# A nanobody against a bacterial GNAT family N-acetyltransferase

The surface covered by this nanobody, on a bacterial GNAT family N-acetyltransferase, ran from a patch of lysines and aspartates, across a leucine, to a strand and its neighbouring helix. All structures and binding outcomes described here came from prediction, and none from measurement.

Target sequence: METTIRQVKKEDVWEIRHKVMWADQPFDYIKLKDDDLGVHYGLFEGFTLISVISIFITNGECQFRKFATLQQEQGRGYGSKLLNYVIKEVQNNSVKKIWCNARKNKVSFYKKFGLIETNTSFIKDGKDYVIMEKYL

Starting nanobody sequence: EVQLVESGGGVVQPGGSLRLSCAASGSSFSNSILAWYRQAPGKQRELVALITSDGDTESADSVKGRFTISRVNAKDTVYLQMNSLRPEDTALYYCYMAVRRRLTIVFYWGQGTLVTVSS

In silico complex, binder last:
């Protein structure tokens, strides 16, 4: 099945965040106050939105957040395709660095895209995070 | 291109009220995040209150229940209603606007309006 990637409205990412994260997630997991300032991308299979990511670019640096793939579609390469697309998009627009707050159990995944762990780590909601970055 | 002009600062007694206004020019107001920050002498600038394009708000714990941020997009104006003022609220108050231009977030600051809470 053919996939397409395009920019979507902030409301469209809220819908998939809700589908993926269920009603038992904290409110701020679904919606970010900064979503007004984000560029939101979606990966579609046909008309079905499968995976989303939101990026925030300031001073030549890009943070990505709320990277989510439909639960039953995880492990099938959709997230990788979307993240690669976003990395290319920001490179083509003079972004110097891409970074995220990575869950410790996802570090190996992000390393495949050239992100490296930094010295900054923290605990949020009982989960371990490390900031990961890639210079472009 | 965007200018932010604050007004409404002044001297007030403890327990008093003030309303700050910030008028924006240059467009993009309705799609922006607006905020008030303050800086007291010898301290770092800190967020006081923030309002999204959808009208959702966030306030610093130190001002919750006392300060209210609001926006009127038709007037390109953001407000800070400050009630039950305390001496520790004395600071230079700055209007702040963040907006996305194509892919990049751009920030604008006003020059500030002084609020002094003193007997």
């Amino acid at each position: 099945m053919e996939t397409t990637i395009r920019q979507v409205k902030k409301e469209d990412v809220w819908e998939i965040r809700h589908k993926v994260m269920w009603a038992d997630q904290p409110f701020d997991y679904i919606k970010l106050k900064d979503d007004d300032l984000g560029v939101h991308y979606g990966l579609f299979e046909g008309f079905t939105l499968i995976s989303v990511i939101s990026i925030f670019i300031t001073n030549g640096e890009c943070q990505f957040r709320k990277f989510a793939t439909l639960q039953q579609e995880q492990g099938r390469g959709y997230g990788s395709k979307l993240l690669n697309y976003v990395i290319k998009e920001v490179q083509n627009n003079s972004v110097k660095k891409i970074w995220c707050n990575a869950r410790k159990n996802k570090v190996s995944f992000y390393k495949k895209f050239g992100l490296i762990e930094t010295n900054t780590s923290f605990i949020k909601d009982g989960k371990d995070y490390v900031i990961m970055e890639k210079y472009l | 291109e965007v200018q932010l002009v604050e007004s409404g600062g002044g001297v007030v007694q403890p327990g008093g009220s003030l309303r700050l206004s910030c008028a924006a020019s240059g467009s993009s107001f309705s799609n922006s995040i607006l905020a008030w920050y303050r800086q007291a002498p010898g301290k770092q600038r800190e967020l006081v209150a923030l309002i999204t394009s959808d009208g959702d708000t966030e306030s610093a714990d130190s001002v919750k229940g006392r300060f209210t941020i609001s926006r009127v997009n038709a007037k390109d104006t953001v407000y800070l209603q400050m009630n039950s003022l305390r001496p520790e609220d004395t600071a230079l108050y700055y209007c702040y606007m963040a907006v996305r231009r194509r892919l990049t977030i751009v920030f604008y600051w006003g020059q500030g309006t002084l609020v002094t809470v003193s007997s």

Residues are numbered sequentially along each chain, not by an antibody scheme. At the outset, the binder's CDR2 met target K10, K31, K33 and D36, while CDR1 lay against target D34, D36 and L37. CDR3 covered target L37 to V39, the strand around I57, and N93 in the helix. Every mutation was made in the binder, and each mutant was compared with the reference, the best design up to that point.

## The charged patch and the strand

Changing I to K at position 33 and E to Q at position 58 was expected to reduce affinity greatly. Binder I33 had rested on target D34, D36 and L37, and binder E58 on target K33. The mutant could not be placed reliably. Lysine might seem suited to the aspartates, but losing nonpolar contact with the leucine may have mattered more.

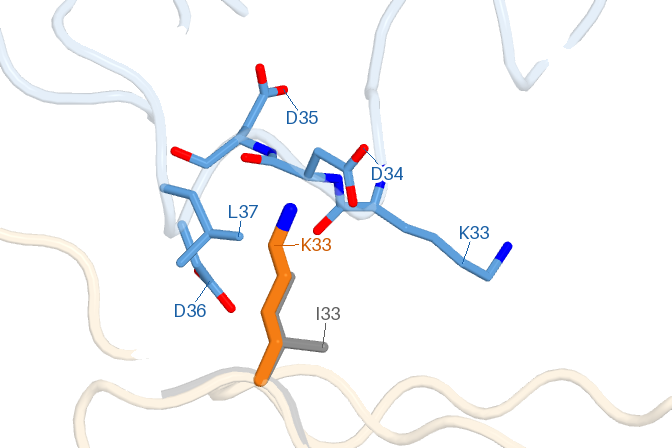
I to K at position 33 is overlaid on the reference pose near target D34, D36 and L37, with the old side chain gray, the new one orange and target residues blue. Dashes in these pictures mark polar contacts in a single prediction; the text counts only contacts that most of the models share.

With D to Y at position 56 and F to I at position 107, predicted affinity was essentially unchanged. Position 56 exchanged a salt bridge to target K31 for packing against target K33, and binder residues 105 and 107 lost contact with target T58. Either those contacts contributed little or the changes offset each other. Neither mutation was kept.

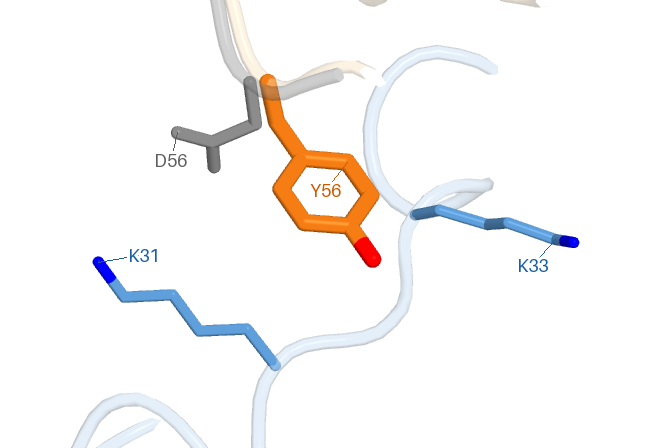
D to Y at position 56 is shown beside target K31 and K33.

A mutant with L to I at position 103 and I to F at position 105 was predicted to bind far more weakly. Binder L103 had nestled among target V39, I57 and N93, while binder I105 touched target L37, F56 and T58 and paired its backbone with I57. No dependable pose emerged. Both replacements were still hydrophobic, which suggested that shape mattered here.

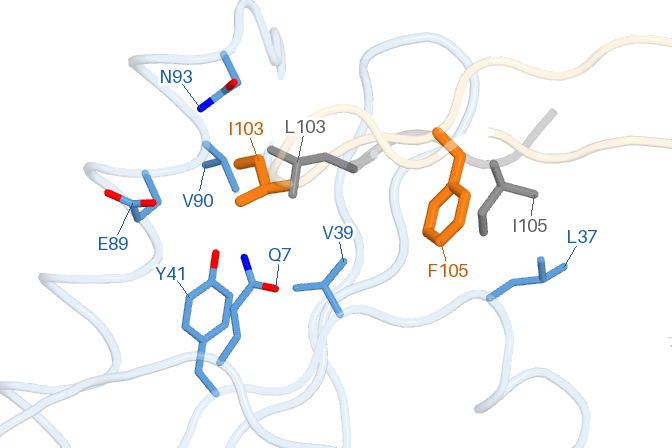
L to I at position 103 and I to F at position 105 appear with target L37, V39 and N93.

Replacing I with V at position 33 and T with N at position 52 left expected affinity about the same. The smaller valine retained target L37 but no longer reached D34 or D36. The asparagine only grazed target K33 and D36, whereas threonine had packed against that lysine. The starting design remained the reference.

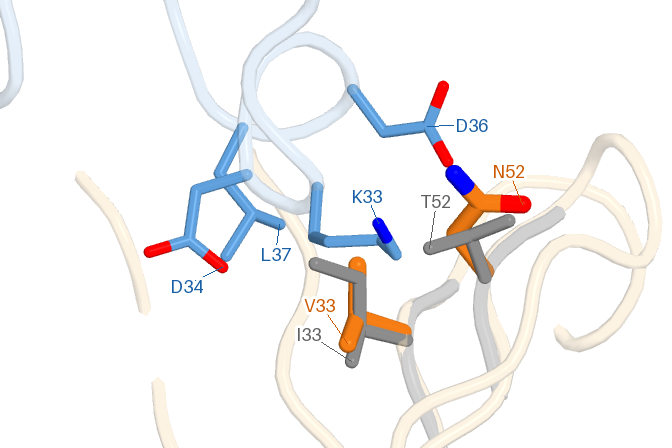
I to V at position 33 and T to N at position 52 are shown with target K33, D34, D36 and L37.

## Around target K33 and N93

Combining T to N at position 52 with L to M at position 103 was expected to enhance affinity. This time binder N52 hydrogen-bonded to the backbone of target K33. Methionine kept the leucine's contacts with target V39, I57 and N93, and its flexible chain may have fitted them better. The separate contributions were unresolved, and both mutations entered the reference.

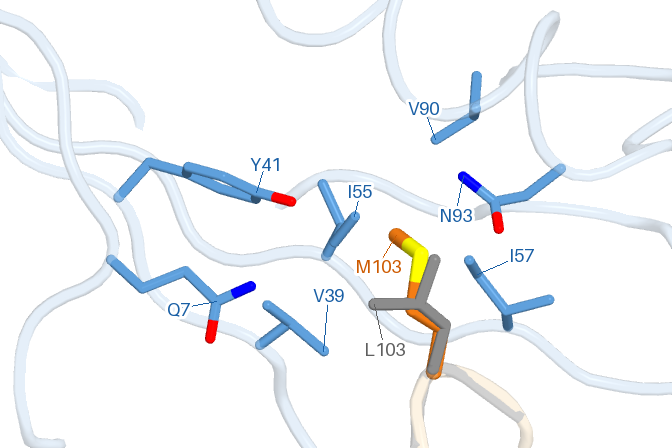
L to M at position 103 is shown among target V39, I57 and N93.

The next mutant carried I to Y at position 33, T to I at position 57, T to N at position 104 and F to E at position 107, and was predicted to bind more tightly. Binder Y33 lay across target K33, D34 and L37, a mixed surface plausibly suited to a ring with a polar tip. Binder N104 gained a hydrogen bond to target N93, while binder I57 and E107 made only glancing contact. Binder S53 lost its bond to target K10, and binder E58 its packing on target K33. All four mutations were carried forward.

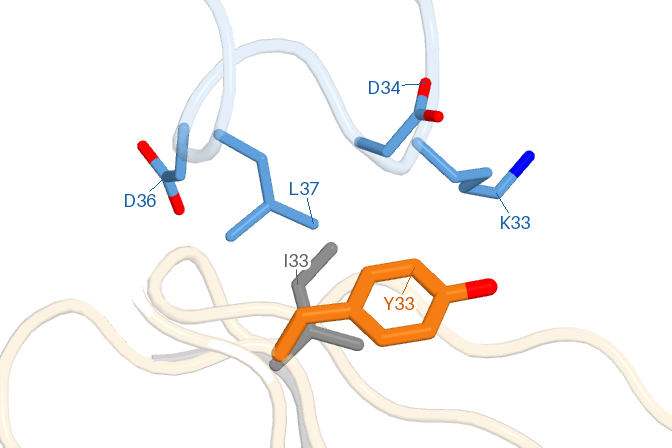
I to Y at position 33 appears against target K33, D34, D36 and L37.

## Target L37 and its flanks

Together, S to N at position 53, A to Y at position 98, R to W at position 100 and M to W at position 103 were expected to reduce affinity sharply. In the reference, binder A98 and R100 lay on target L37, with the arginine also bonding to the backbone of target G38. Binder S53 bonded to target D36. Crowding by three new aromatic residues was plausible, but there was no trustworthy pose to confirm it.

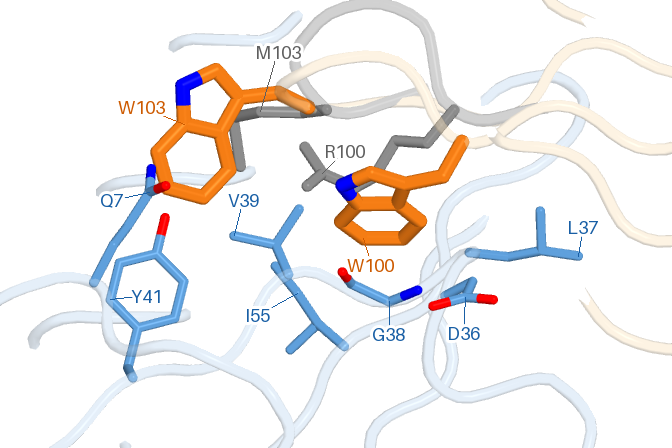
R to W at position 100 and M to W at position 103 are overlaid on the reference pose near target L37, G38 and V39.

Changing N to Q at position 52 and D to E at position 54 gave a mutant predicted to bind much more weakly. Each side chain grew by one methylene, yet the backbone bond to target K33 and the salt bridge to target K10 survived. The acid at position 54 now approached target E11 instead of D36, and binder E58 replaced D56 against target K33. These modest shifts did not explain so large a loss.

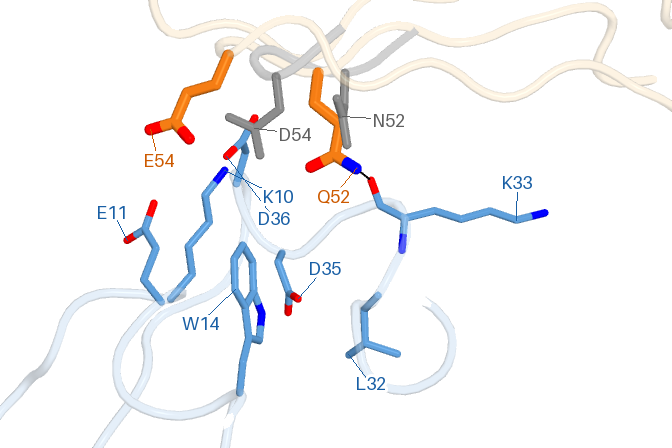
N to Q at position 52 and D to E at position 54 are shown with target K10, E11, K33 and D36.

Mutation of Y to D at position 33 and N to V at position 104 was expected to reduce affinity severely. The complex could not be modelled with confidence. Aspartate would have removed the ring and brought negative charge near target D34 and D36, while valine's side chain could not hydrogen-bond to target N93.

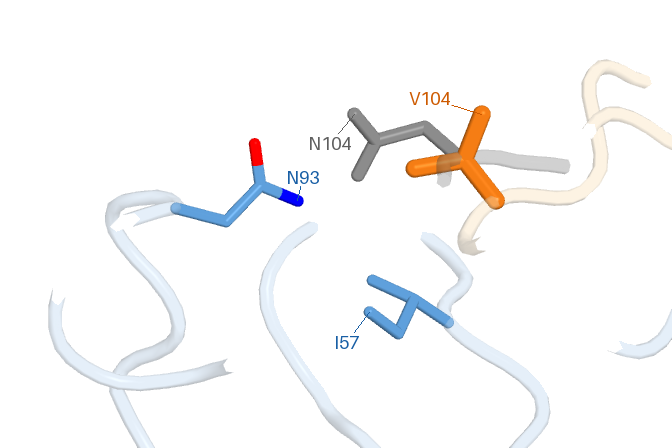
N to V at position 104 is overlaid on the reference pose beside target I57 and N93.

With Y to S at position 33 and R to V at position 100, the nanobody was predicted to bind far more weakly. Serine scarcely reached target D36 and L37, and valine kept target L37 but lost G38 and V39. The bond from binder N52 to target K33 also disappeared. The shorter side chains apparently left the centre of the site poorly covered.

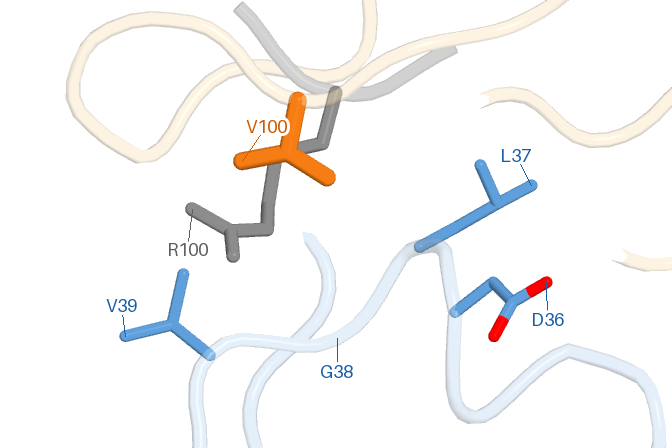
R to V at position 100 appears with target L37, G38 and V39.

Reverting Y to I at position 33 and M to L at position 103 was expected to reduce affinity. Leucine met the same target residues as methionine, but isoleucine touched target D36 in place of K33. Binder L50 and D56 also left that lysine, although binder E58 regained it. The comparison favored Y33 and M103 as a pair without separating them.

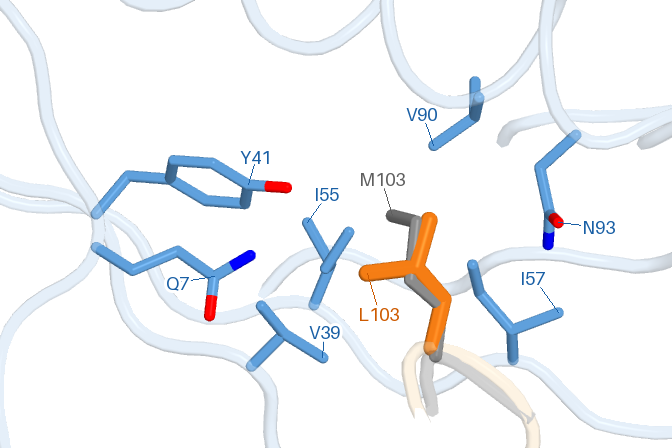
M to L at position 103 is shown among target V39, I57 and N93.

A mutant combining N to E at position 52, V to M at position 99, R to F at position 100 and N to V at position 104 was predicted to bind much more weakly. Its pose was uncertain. Binder N52, R100 and N104 had hydrogen-bonded to target K33, G38 and N93 respectively, so the loss of side-chain donors was one possible cause.

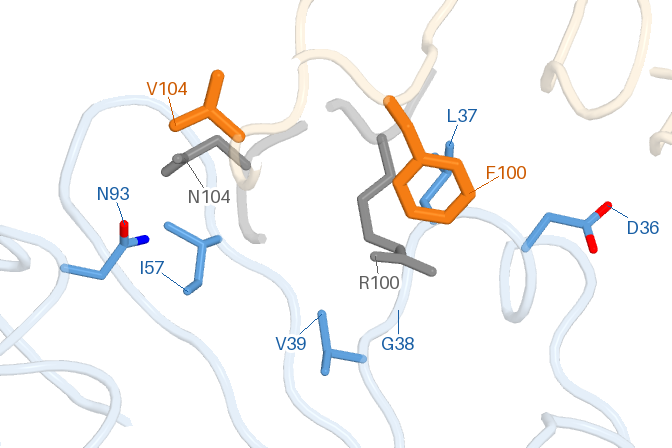
R to F at position 100 and N to V at position 104 are overlaid on the reference pose near target L37, G38, I57 and N93.

## The rims at target K10 and I57

Changing D to Y at position 54 and R to W at position 102 was expected to reduce affinity greatly. Binder D54 had formed a salt bridge with target K10, whereas binder R102 had only brushed target V39. No reliable pose was found. Tyrosine could not preserve the charge pair, although the earlier glutamate mutant had fared badly even with it intact.

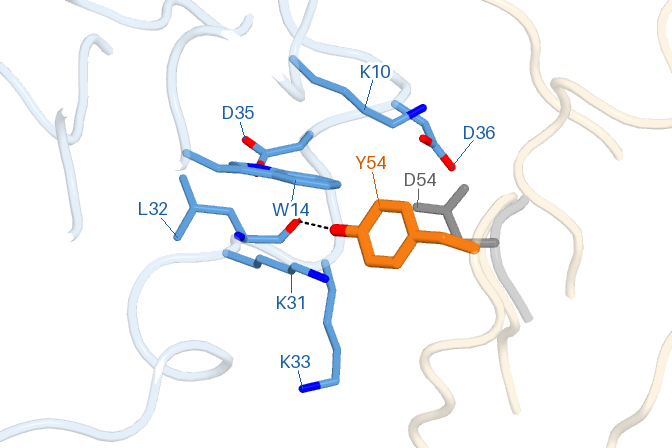
D to Y at position 54 is shown near target K10, W14 and D36.

The mutant with S to T at position 53 and I to F at position 105 was predicted to bind more weakly. Threonine added contact with target D36, and phenylalanine kept the backbone pairing with target I57 while reaching T58. Binder R100 lost its packing against target G38. The contacts, mostly gains, did not readily account for the outcome.

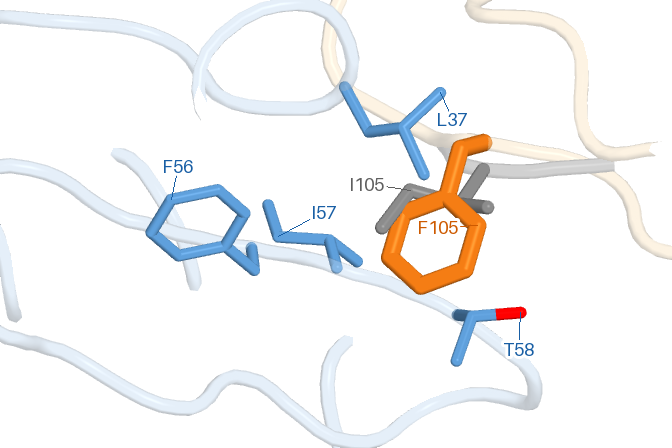
I to F at position 105 appears against target L37, F56, I57 and T58.

Mutating N to G at position 31 and N to T at position 104 made little difference to predicted affinity. A faint contact with target D36 vanished, as did the hydrogen bond to target N93, suggesting that this bond was dispensable. The reference was retained.

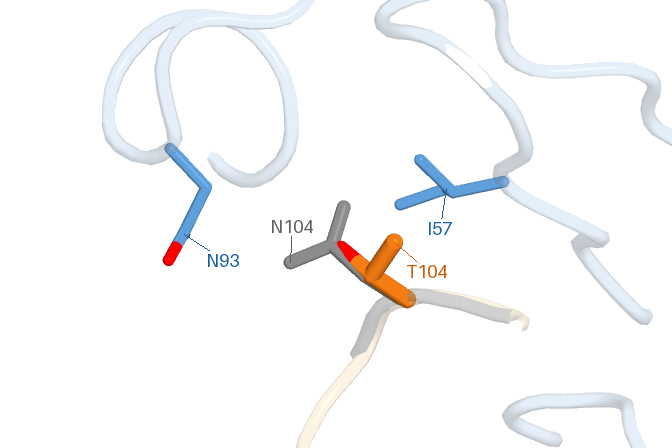
N to T at position 104 is shown with target I57 and N93.

The pair V to N at position 99 and I to L at position 105 was expected to reduce affinity sharply. Leucine held target L37 but lost F56 and I57, including the backbone pairing. Binder residues 98, 99 and 100 all lost contact with target L37. New hydrogen bonds to target D34 and K10 apparently could not compensate for a loosened CDR3.

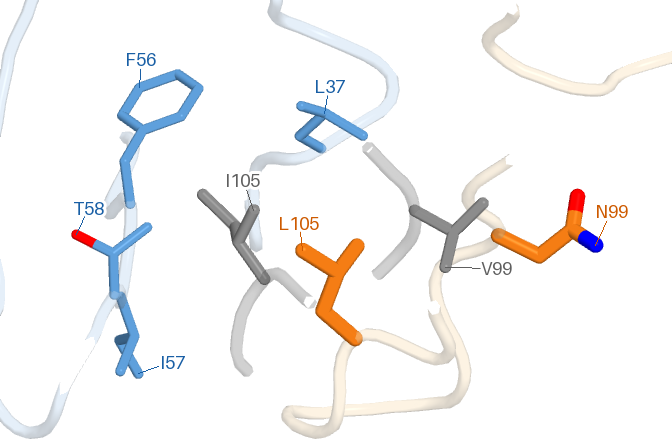
V to N at position 99 and I to L at position 105 appear with target L37, F56, I57 and T58.

With N to R at position 31 and S to G at position 53, the nanobody was predicted to bind more tightly. Glycine gave up serine's hydrogen bond to target D36, while arginine formed a salt bridge with that aspartate, which asparagine had hardly reached. The exchange seemed favorable despite the nearby positive charge of target K10, and both mutations were kept.

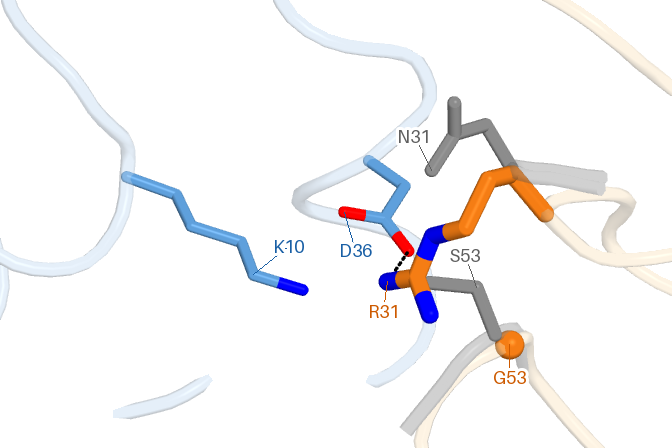
N to R at position 31 and S to G at position 53 are shown with target K10 and D36.

## The whole interface

That mutant was the best design overall and was predicted to bind far more tightly than the starting nanobody, with a confidently modelled interface. Its new residues were R31, Y33, N52, G53, I57, M103, N104 and E107.

Final nanobody sequence: EVQLVESGGGVVQPGGSLRLSCAASGSSFSRSYLAWYRQAPGKQRELVALINGDGDIESADSVKGRFTISRVNAKDTVYLQMNSLRPEDTALYYCYMAVRRRMNIVEYWGQGTLVTVSS

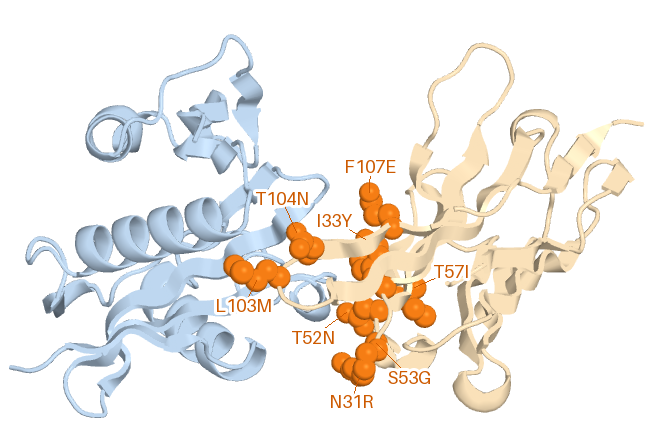
The final complex is shown with the target pale blue, the binder pale orange and side chains that differ from the start as orange spheres.

The predictions favored a binder that surrounded target L37 with an aromatic Y33, a small A98, an R100 able to bond to the target backbone, and a β-branched I105 paired with the strand at target I57. A flexible, nonpolar M103 covered target V39, I57 and N93. At the charged patch, they favored matched polar partners: binder R31 (alongside G53) for target D36, binder D54 for target K10, and binder N52 for the backbone of target K33. Binder positions 56, 104 and 107 appeared more tolerant.

The predictions disfavored mutants with charged or small polar residues at position 33, additional large aromatics in CDR3, or replacements of binder D54, R100 or I105, even conservative ones such as D to E or I to L. Because mutations were always tested in groups, these preferences were better supported as combinations than as rules for single residues.